Sixteen Steps in Binder Design Against RadC

The target is the DNA repair protein RadC from Verrucomicrobiales, possibly one domain of it.

Target sequence: MSELAFEYKLTNVQEVGAAPPITAPEEAVEYWRKVIEERCWFQPNREHVVAVHLNVRSMATGHHLVGIGTLSECTAHPRDIFGPALCAPAHTIVLMHNHPSGDPAPSRADHELTKLVRNGGDFLRVELVDHVIVGAGENYFSFREAGLI

Starting binder, a 76-residue minibinder and the first baseline: RLYSLNREIPIDGTDYELLAVYDEDDNLYLLLYDKEEDKYYRVLIEFNKDGSVSVEKDEVDDDFEVVEEVKRARLQ

Co-folded model of the target and the binder:
């Protein structure tokens, strides 16, 4: 029996009214600090994976929590990124997560997920604009800045 | 709830109207509509570990549960 789970996925979607454009990784980090960290589910000592939804003008219209915990197939799978993004709907997405250690350097799993999401986004026409890892203070790693997407 | 999806998904050179997105047994499914053929397709999207995306497209008819849900929502 299929359950129409698209409403289930939307329970984690948060719409925002007037977010600034996200056209650079620093703006994505600002969205993380001012919006994501203020969510009731946010725990500073844990990893969170969030997909931020952008419209055609690259303004953040909302986001959804993909998972909490170390990045793996259990916490961040492309189906759980694209299902809600398609429903929102998002024109494009920025994938984000934090490293509680403060060191934003990407792991092998971060690289592998980025490849899957980039390819999935190209197929579904929900482009992955960037994957931004948030560290301590102003520290971040941007896959787009590094030339890896 | 019917979302305003306003999106087409290209498969093998044909653009299909995206009618619904749903999860079944941890699989991502799309309900696609070919307006010219008046046919509905259930499409399984698989994200493979090598980075490729695979699709499994099966034609479904008007009594498929998701088709009925979409039609019901549109009458409102």
């Amino acid at each position: 029996m299929s359950e129409l789970a698209f409403e289930y996925k939307l329970t984690n979607v948060q719409e925002v009214g007037a977010a600034p454009p996200i056209t650079a990784p620093e703006e994505a980090v600002e969205y993380w600090r001012k919006v994501i960290e203020e969510r009731c589910w946010f725990q500073p000592n844990r990893e969170h994976v969030v997909a931020v939804h952008l419209n055609v003008r690259s303004m953040a219209t909302g986001h959804h929590l993909v998972g909490i915990g170390t990045l793996s197939e259990c916490t961040a799978h492309p189906r759980d990124i694209f299902g809600p993004a398609l429903c929102a709907p998002a024109h494009t997405i920025v994938l984000m997560h934090n490293h509680p250690s403060g060191d934003p350097a990407p792991s092998r799993a971060d690289h592998e997920l980025t490849k899957l999401v980039r390819n999935g986004g190209d197929f579904l026409r929900v482009e992955l604009v960037d994957h931004v890892i948030v560290g301590a203070g102003e520290n971040y790693f941007s896959f787009r800045e590094a030339g890896l997407i | 709830r019917l979302y305003s999806l306003n999106r087409e998904i290209p498969i093998d050179g044909t653009d299909y109207e995206l009618l619904a997105v749903y999860d079944e047994d941890d699989n991502l499914y799309l309900l696609l509509y070919d307006k010219e053929e008046d046919k509905y397709y259930r499409v399984l999207i698989e994200f493979n570990k090598d980075g490729s995306v695979s699709v499994e497209k099966d034609e479904v008819d008007d009594d498929f549960e998701v088709v009925e849900e979409v039609k019901r929502a549109r009458l409102q």

Every structure, contact and binding label below comes from computation, not from laboratory measurement.

1. Problem: Val66 sits on the binder's helix and packs against target Leu4. What does V66A do, trimming that side chain to a methyl group?

Solution: The mutation is predicted to be neutral, and the baseline stays as it is. Ala66 only grazes target Leu4. The likely reading is that this small greasy contact at the edge contributes little to the predicted affinity.

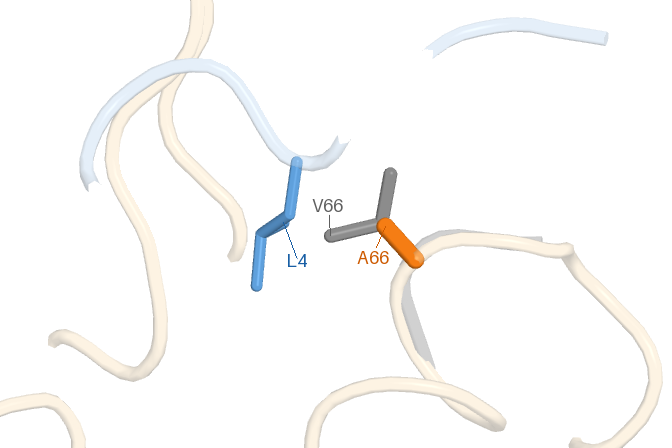
V66A on the binder's helix, with the old side chain in gray, the new one in orange and target Leu4 in blue. The close-ups each come from a single predicted structure, whose polar contacts are dashed; the discussion ignores those that don't recur across predictions.

2. Problem: Leu30, on the binder's third strand, lies lightly against target Leu86 and Leu124. What follows from L30Q, which puts a polar amide in place of a greasy side chain of similar length?

Solution: L30Q is predicted to bind much worse, so the baseline is kept. The modelled pose is too uncertain for its contacts to be read. A plausible cause is polarity: an amide gains little beside two leucines.

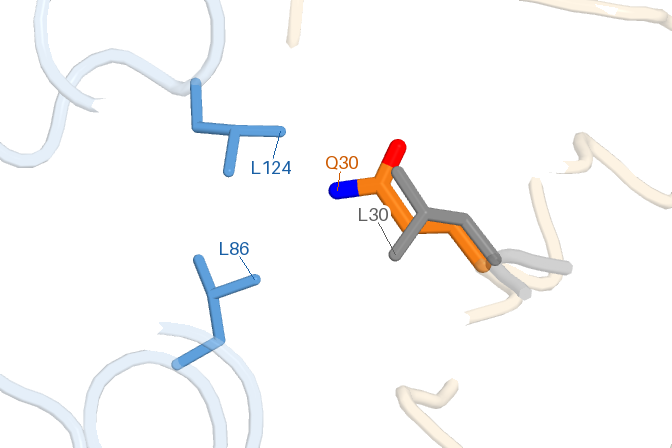
L30Q on the third strand, beside target Leu86 and Leu124.

3. Problem: Lys49, in a binder loop, forms a salt bridge with target Glu73. How much does the design depend on it, if K49N removes the positive charge?

Solution: Very little, it seems: binding is predicted to be essentially unchanged, and the baseline stands. Asn49 loses the salt bridge and lightly touches target Leu116 instead. This charge pair is probably worth little here, perhaps because it is exposed to water.

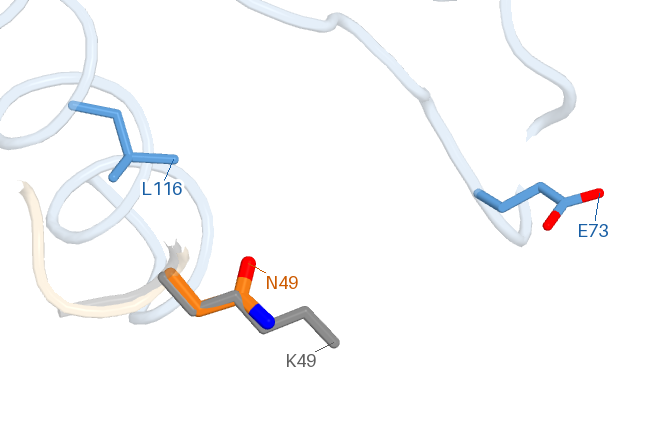
K49N in a binder loop, with target Glu73 and Leu116.

4. Problem: Four mutations arrive together, Y3P/D26G/V53L/E69I. Tyr3, near the start of the chain, packs on target Phe6; loop residue Asp26 hydrogen-bonds through its backbone to target Arg79; Val53, on the fifth strand, packs on target Phe123; and Glu69, on the helix, has no steady target contact. What is their combined effect?

Solution: The set is predicted to boost binding, and it becomes the new baseline. Pro3 gives up the contact with Phe6, Gly26 keeps the backbone hydrogen bond, and Ile69 still touches nothing steadily. Leu53 now reaches target Asn119 and Gly120 as well as Phe123. The longer side chain may help, but the whole pose shifts, with binder Asp23 now in a salt bridge to target Arg79, so no single mutation can claim the gain.

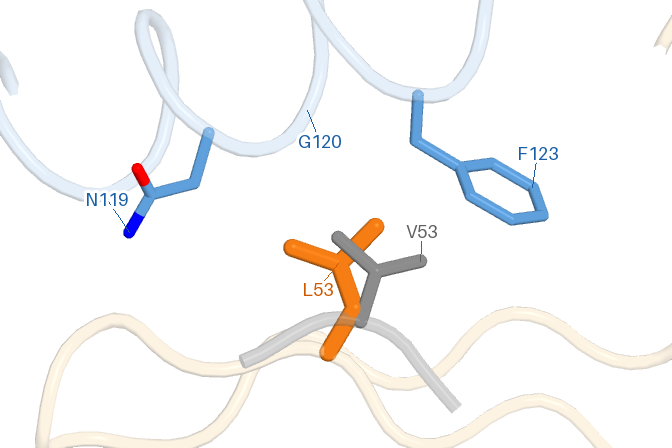
V53L on the fifth strand, with target Asn119, Gly120 and Phe123.

5. Problem: Leu28, on the third strand, makes only light contact with target Arg79, Phe82, Gly83 and Leu124. Can L28W, a much larger aromatic side chain, use that surface differently?

Solution: This mutation, made alone, is predicted to bind more tightly, and it is carried forward as the new baseline. Trp28 packs firmly on target Arg79, Phe82, Leu86 and Leu124. The natural inference is that a broad aromatic ring covers more of this mostly greasy patch than leucine can. Elsewhere, binder Arg74 now packs on target Phe6.

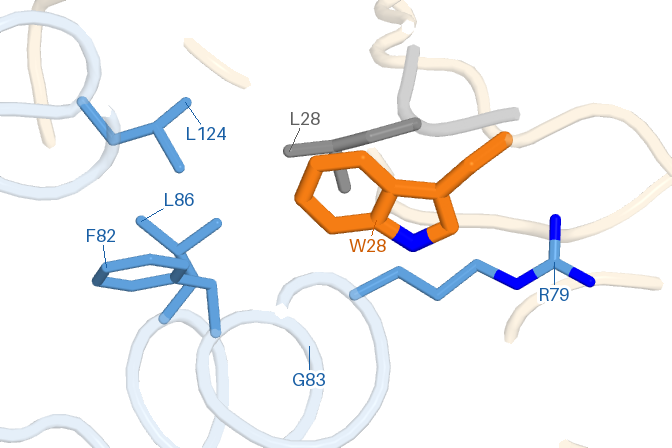
L28W on the third strand, with target Arg79, Phe82, Gly83, Leu86 and Leu124.

6. Problem: Arg7, on the first strand, packs on target Leu86 while its side chain hydrogen-bonds to the backbone of target Ala90. Is the greasy part of that contact enough by itself, as R7L would test?

Solution: No; R7L is expected to reduce affinity severely, and the baseline does not move. Leu7 still packs on Leu86 but cannot form the hydrogen bond. Losing that polar anchor probably matters, though the pose also shifts and contacts made by binder Leu5, Ile9 and Leu19 disappear.

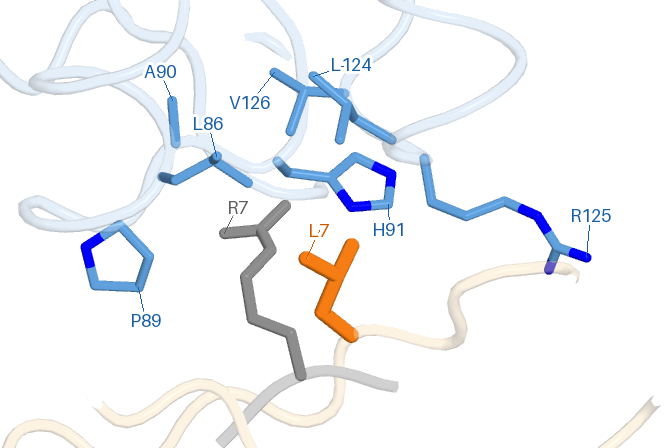
R7L on the first strand, with target Leu86, Pro89, Ala90, His91, Leu124, Arg125 and Val126.

7. Problem: Now Arg7 keeps its positive charge but changes shape, in the set R7K/F47Y/A73V/R74L. Phe47, on the fourth strand, packs on target Pro78 and Phe82; helix residue Ala73 grazes target Tyr8; and Arg74, also on the helix, packs on target Phe6, Glu7 and Tyr8. Does the set hold up?

Solution: It is predicted to diminish binding, and the baseline remains. Lys7 still packs on Leu86 and bonds to a target backbone, now at Arg125. Tyr47 exchanges Phe82 for Leu116, Val73 has no steady contact, and Leu74 keeps only Tyr8. The reduced contact at position 74 may contribute, but the four effects cannot be separated.

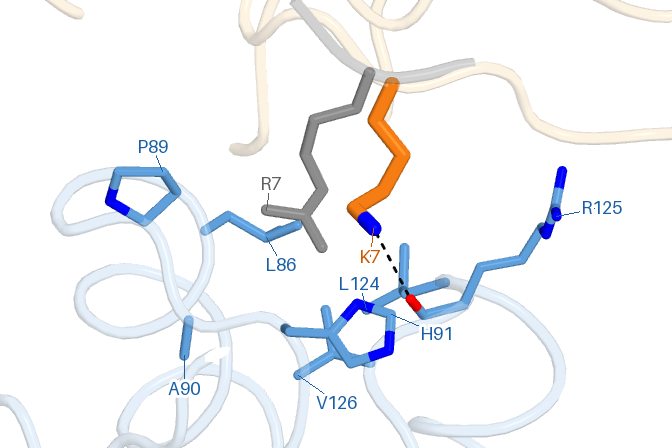
R7K on the first strand, with target Leu86, Pro89, Ala90, His91, Leu124, Arg125 and Val126.

8. Problem: Consider I9L/N27D/I45W/L53K. In the baseline, Ile9 packs on target Leu124, Asn27 brushes target Arg79, Ile45 packs on target Phe123, and Leu53 packs on target Asn119, Gly120 and Phe123. Does a second large aromatic, at position 45, help in this company?

Solution: The group is predicted to be strongly deleterious, and the baseline is retained. Trp45 does gain contacts, with Phe82, Phe123 and Leu124, and Leu9 keeps its own. But Asp27 has no steady contact, Lys53 holds only Phe123, and binder Trp28 loses Phe82 and Leu86. One possible reason is crowding by the new tryptophan; a charged lysine in a greasy spot is another suspect.

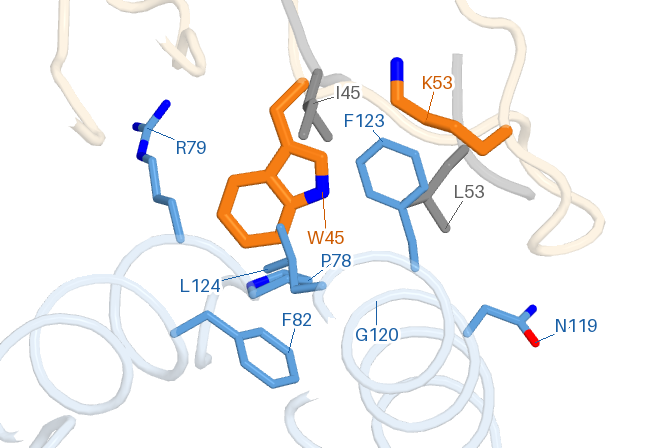
I45W and L53K on neighboring strands, with target Pro78, Arg79, Phe82, Asn119, Gly120, Phe123 and Leu124.

9. Problem: L53V reverses one of the mutations from step 4. Leu53 packs on target Asn119, Gly120 and Phe123. Does the design need the longer side chain?

Solution: Apparently not much, since L53V is predicted to be neutral; the baseline carries on. Val53 keeps only Phe123, while binder Phe47 picks up Arg79 and Gly120. Both side chains are greasy, and that shared character may matter more here than the extra length.

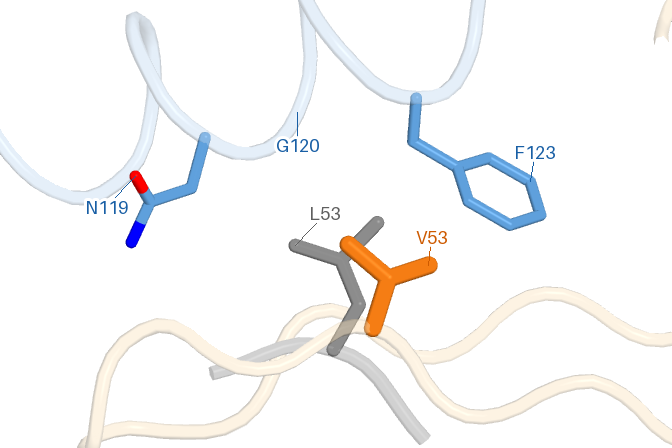
L53V on the fifth strand, with target Asn119, Gly120 and Phe123.

10. Problem: What happens with L19V/L30I/K71Y/R74Y? Leu19, on the second strand, hydrogen-bonds through its backbone to target Tyr8; Leu30 touches target Leu86 and Leu124 lightly; Lys71, on the helix, has no steady contact; and Arg74 packs on target Phe6, Glu7 and Tyr8.

Solution: Taken together, they are predicted to leave binding about level, so the baseline is unchanged. Val19 loses its backbone bond, Ile30 still grazes Leu124, and Tyr71 remains without steady contact. Tyr74 holds on to Phe6 and adds a backbone hydrogen bond with target Ala5. An aromatic ring at 74 can plausibly stand in for part of arginine's packing, although offsetting effects within the set cannot be excluded.

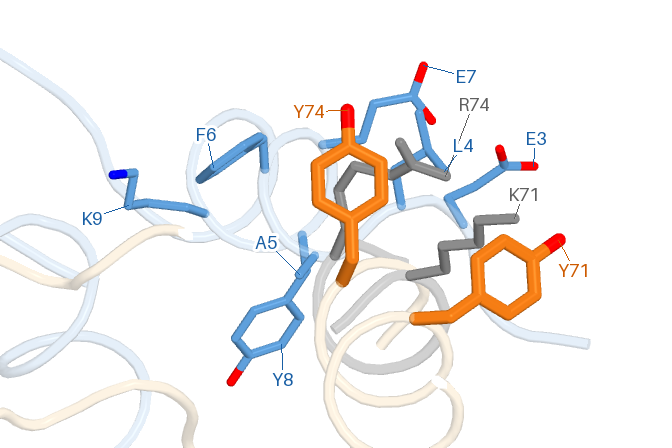
R74Y and K71Y on the helix, with target Glu3, Leu4, Ala5, Phe6, Glu7, Tyr8 and Lys9.

11. Problem: Loop residue Gly26 hydrogen-bonds through its backbone to target Arg79. Does G26S, which adds a small polar side chain, disturb the design?

Solution: Hardly: the prediction is neutral, and the baseline holds. Ser26 only grazes Arg79 and the backbone bond is gone. That single bond is therefore probably not critical to the predicted affinity.

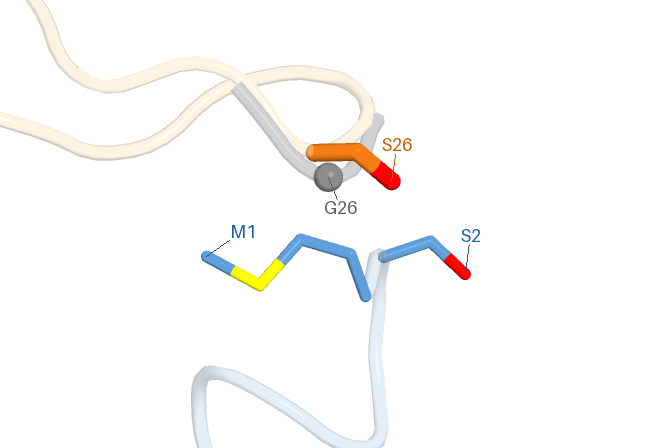
G26S in a binder loop, with target Met1 and Ser2.

12. Problem: D23N/F47N/K71E/A73T changes charge and greasiness together. Asp23, on the second strand, forms a salt bridge with target Arg79; Phe47 packs on target Pro78 and Phe82; Lys71 has no steady contact; Ala73 grazes target Tyr8. Can the interface absorb all four?

Solution: This combination is predicted to bind far more weakly, and the baseline survives. Asn23 loses the salt bridge and merely brushes target Glu7, while Asn47 leaves Pro78 and Phe82 for Leu116. Glu71 and Thr73 touch the target's early residues, but the pose has shifted. Losing a charge pair and an aromatic contact together is a reasonable explanation, with the shares unknown.

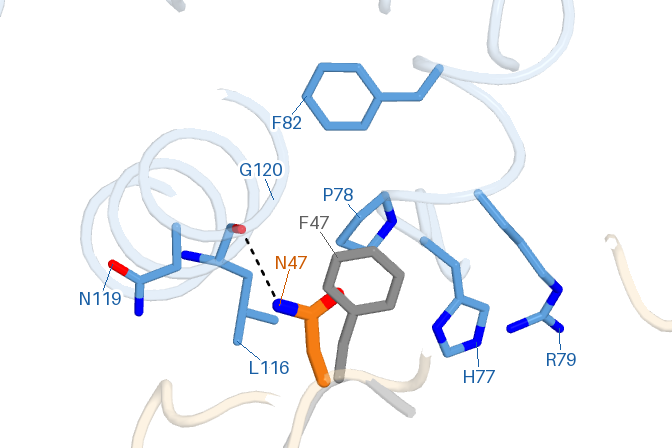
F47N on the fourth strand, with target His77, Pro78, Arg79, Phe82, Leu116, Asn119 and Gly120.

13. Problem: In L2K/I9M/P10Q/V21Y, Leu2 has no steady contact, Ile9 packs on target Leu124, Pro10 packs on target Arg125, and Val21, on the second strand, packs on target Leu86 and Cys87. Is there room for a tyrosine at position 21?

Solution: The set is predicted to be markedly worse, leaving the baseline in place. Lys2 still touches nothing steadily, Met9 keeps Leu124, and Gln10 only grazes Arg125. Tyr21 packs on Tyr8, Gly83 and Cys87 but no longer on Leu86, and binder Trp28 loses Phe82 and Leu86. The bulk of tyrosine may be displacing Trp28, yet the set does not prove it.

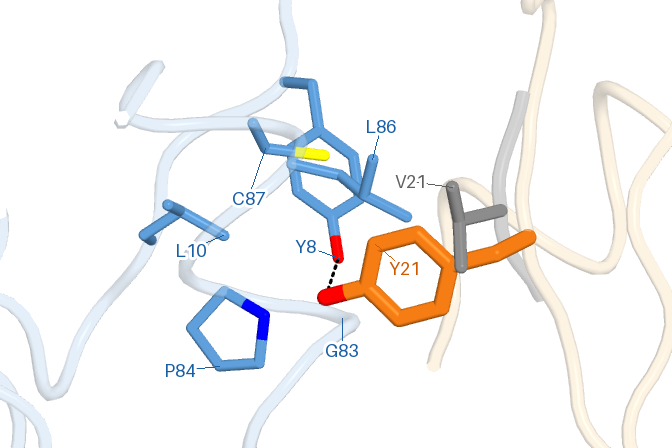
V21Y on the second strand, with target Tyr8, Leu10, Gly83, Pro84, Leu86 and Cys87.

14. Problem: L30A/F47M/L53Y/R74G touches four contact positions. Leu30 lies lightly on target Leu86 and Leu124, Phe47 packs on target Pro78 and Phe82, Leu53 on target Asn119, Gly120 and Phe123, and Arg74 on target Phe6, Glu7 and Tyr8. What is the net effect?

Solution: Affinity is expected to fall sharply, and the baseline is not replaced. Ala30 has no steady contact, Met47 trades Phe82 for His77, and Gly74 barely touches Tyr8 and Lys9. Tyr53 gains a side-chain hydrogen bond to the backbone of Leu116 but gives up Phe123. The simplest inference is that one new polar bond does not repay so much lost packing.

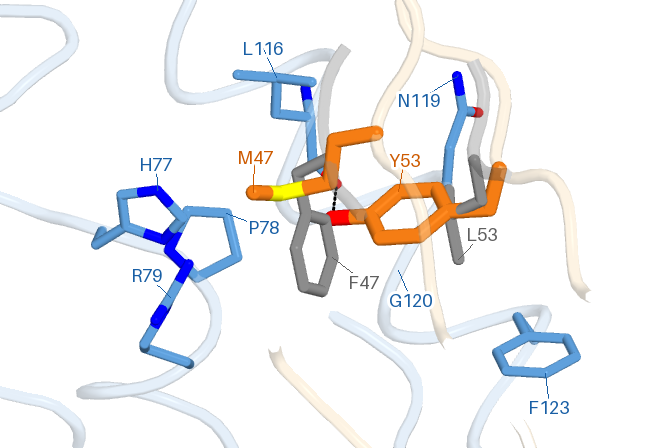
F47M and L53Y on neighboring strands, with target His77, Pro78, Arg79, Leu116, Asn119, Gly120 and Phe123.

15. Problem: Asp23 forms a salt bridge with target Arg79. Does D23E, the same charge on a longer side chain, change the outcome?

Solution: It is predicted to bind about equally well, so the baseline stays put. Glu23 keeps the salt bridge but also comes close to target Asp80, a like charge. Keeping the negative charge probably explains the level result, with the extra reach bringing no visible benefit.

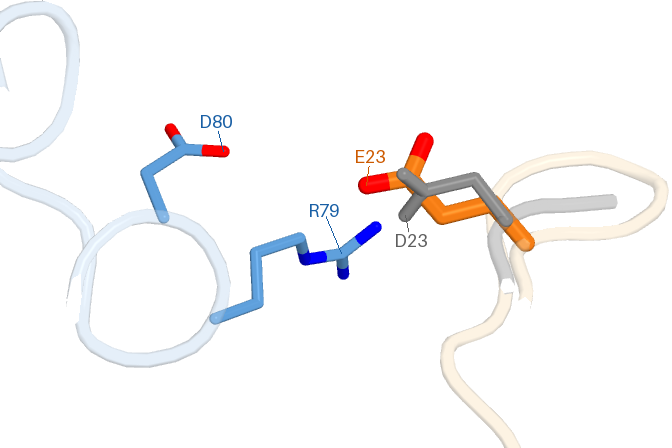
D23E on the second strand, with target Arg79 and Asp80.

16. Problem: Leu30 again, grazing target Leu86 and Leu124. Would L30F, larger and still greasy, fill the space better?

Solution: It fills more, yet is predicted to bind worse, and the baseline is untouched. Phe30 packs properly on both leucines, but binder Ile11 and Ile45 lose target Phe123, and binder Asp50 loses its backbone hydrogen bond to Lys115. The ring is perhaps too bulky for its neighbors to keep their places.

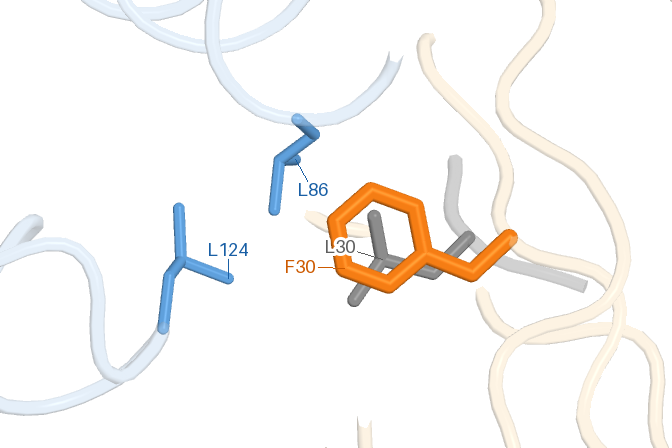
L30F on the third strand, with target Leu86 and Leu124.

The best design overall is therefore the baseline set at step 5. It carries Y3P/D26G/V53L/E69I and L28W, and is predicted to bind far better than the starting binder.

Final binder: RLPSLNREIPIDGTDYELLAVYDEDGNWYLLLYDKEEDKYYRVLIEFNKDGSLSVEKDEVDDDFEVVEIVKRARLQ

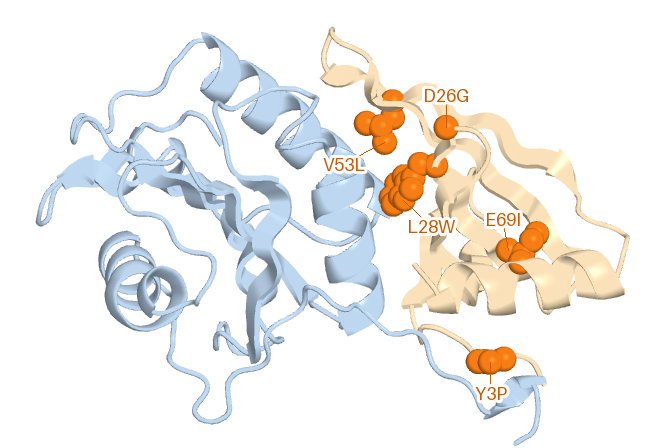
The whole final complex, with the target in pale blue, the binder in pale orange and the side chains that differ from the start as orange spheres.

What does this target want from a binder? The predictions favor a greasy, well-fitted center with a few polar anchors around it. Position 28 has the clearest case: a broad aromatic, tryptophan, over target Arg79, Phe82, Leu86 and Leu124. Position 30 favors a mid-sized greasy residue: glutamine and phenylalanine each fare worse alone, while isoleucine is tolerated within a level set. Position 53 accepts leucine or valine, and lysine and tyrosine appear only in losing sets. Phenylalanine at 47 looks worth keeping, since every set that replaces it does worse, though never in isolation.

Among the anchors, position 7 favors arginine, which pairs packing with a side-chain hydrogen bond to the target's backbone; leucine there is costly, and lysine is tested only in a weaker set. Position 23 favors a negative charge facing target Arg79, with aspartate and glutamate about equal. At 74, arginine or perhaps tyrosine seems suitable, while leucine and glycine occur only in losing groups. Positions 26, 49 and 66 tolerate the single changes tried. The predictions advise against polar groups beside the target's leucines, and suggest caution with added bulk near Trp28, even where it brings new contacts.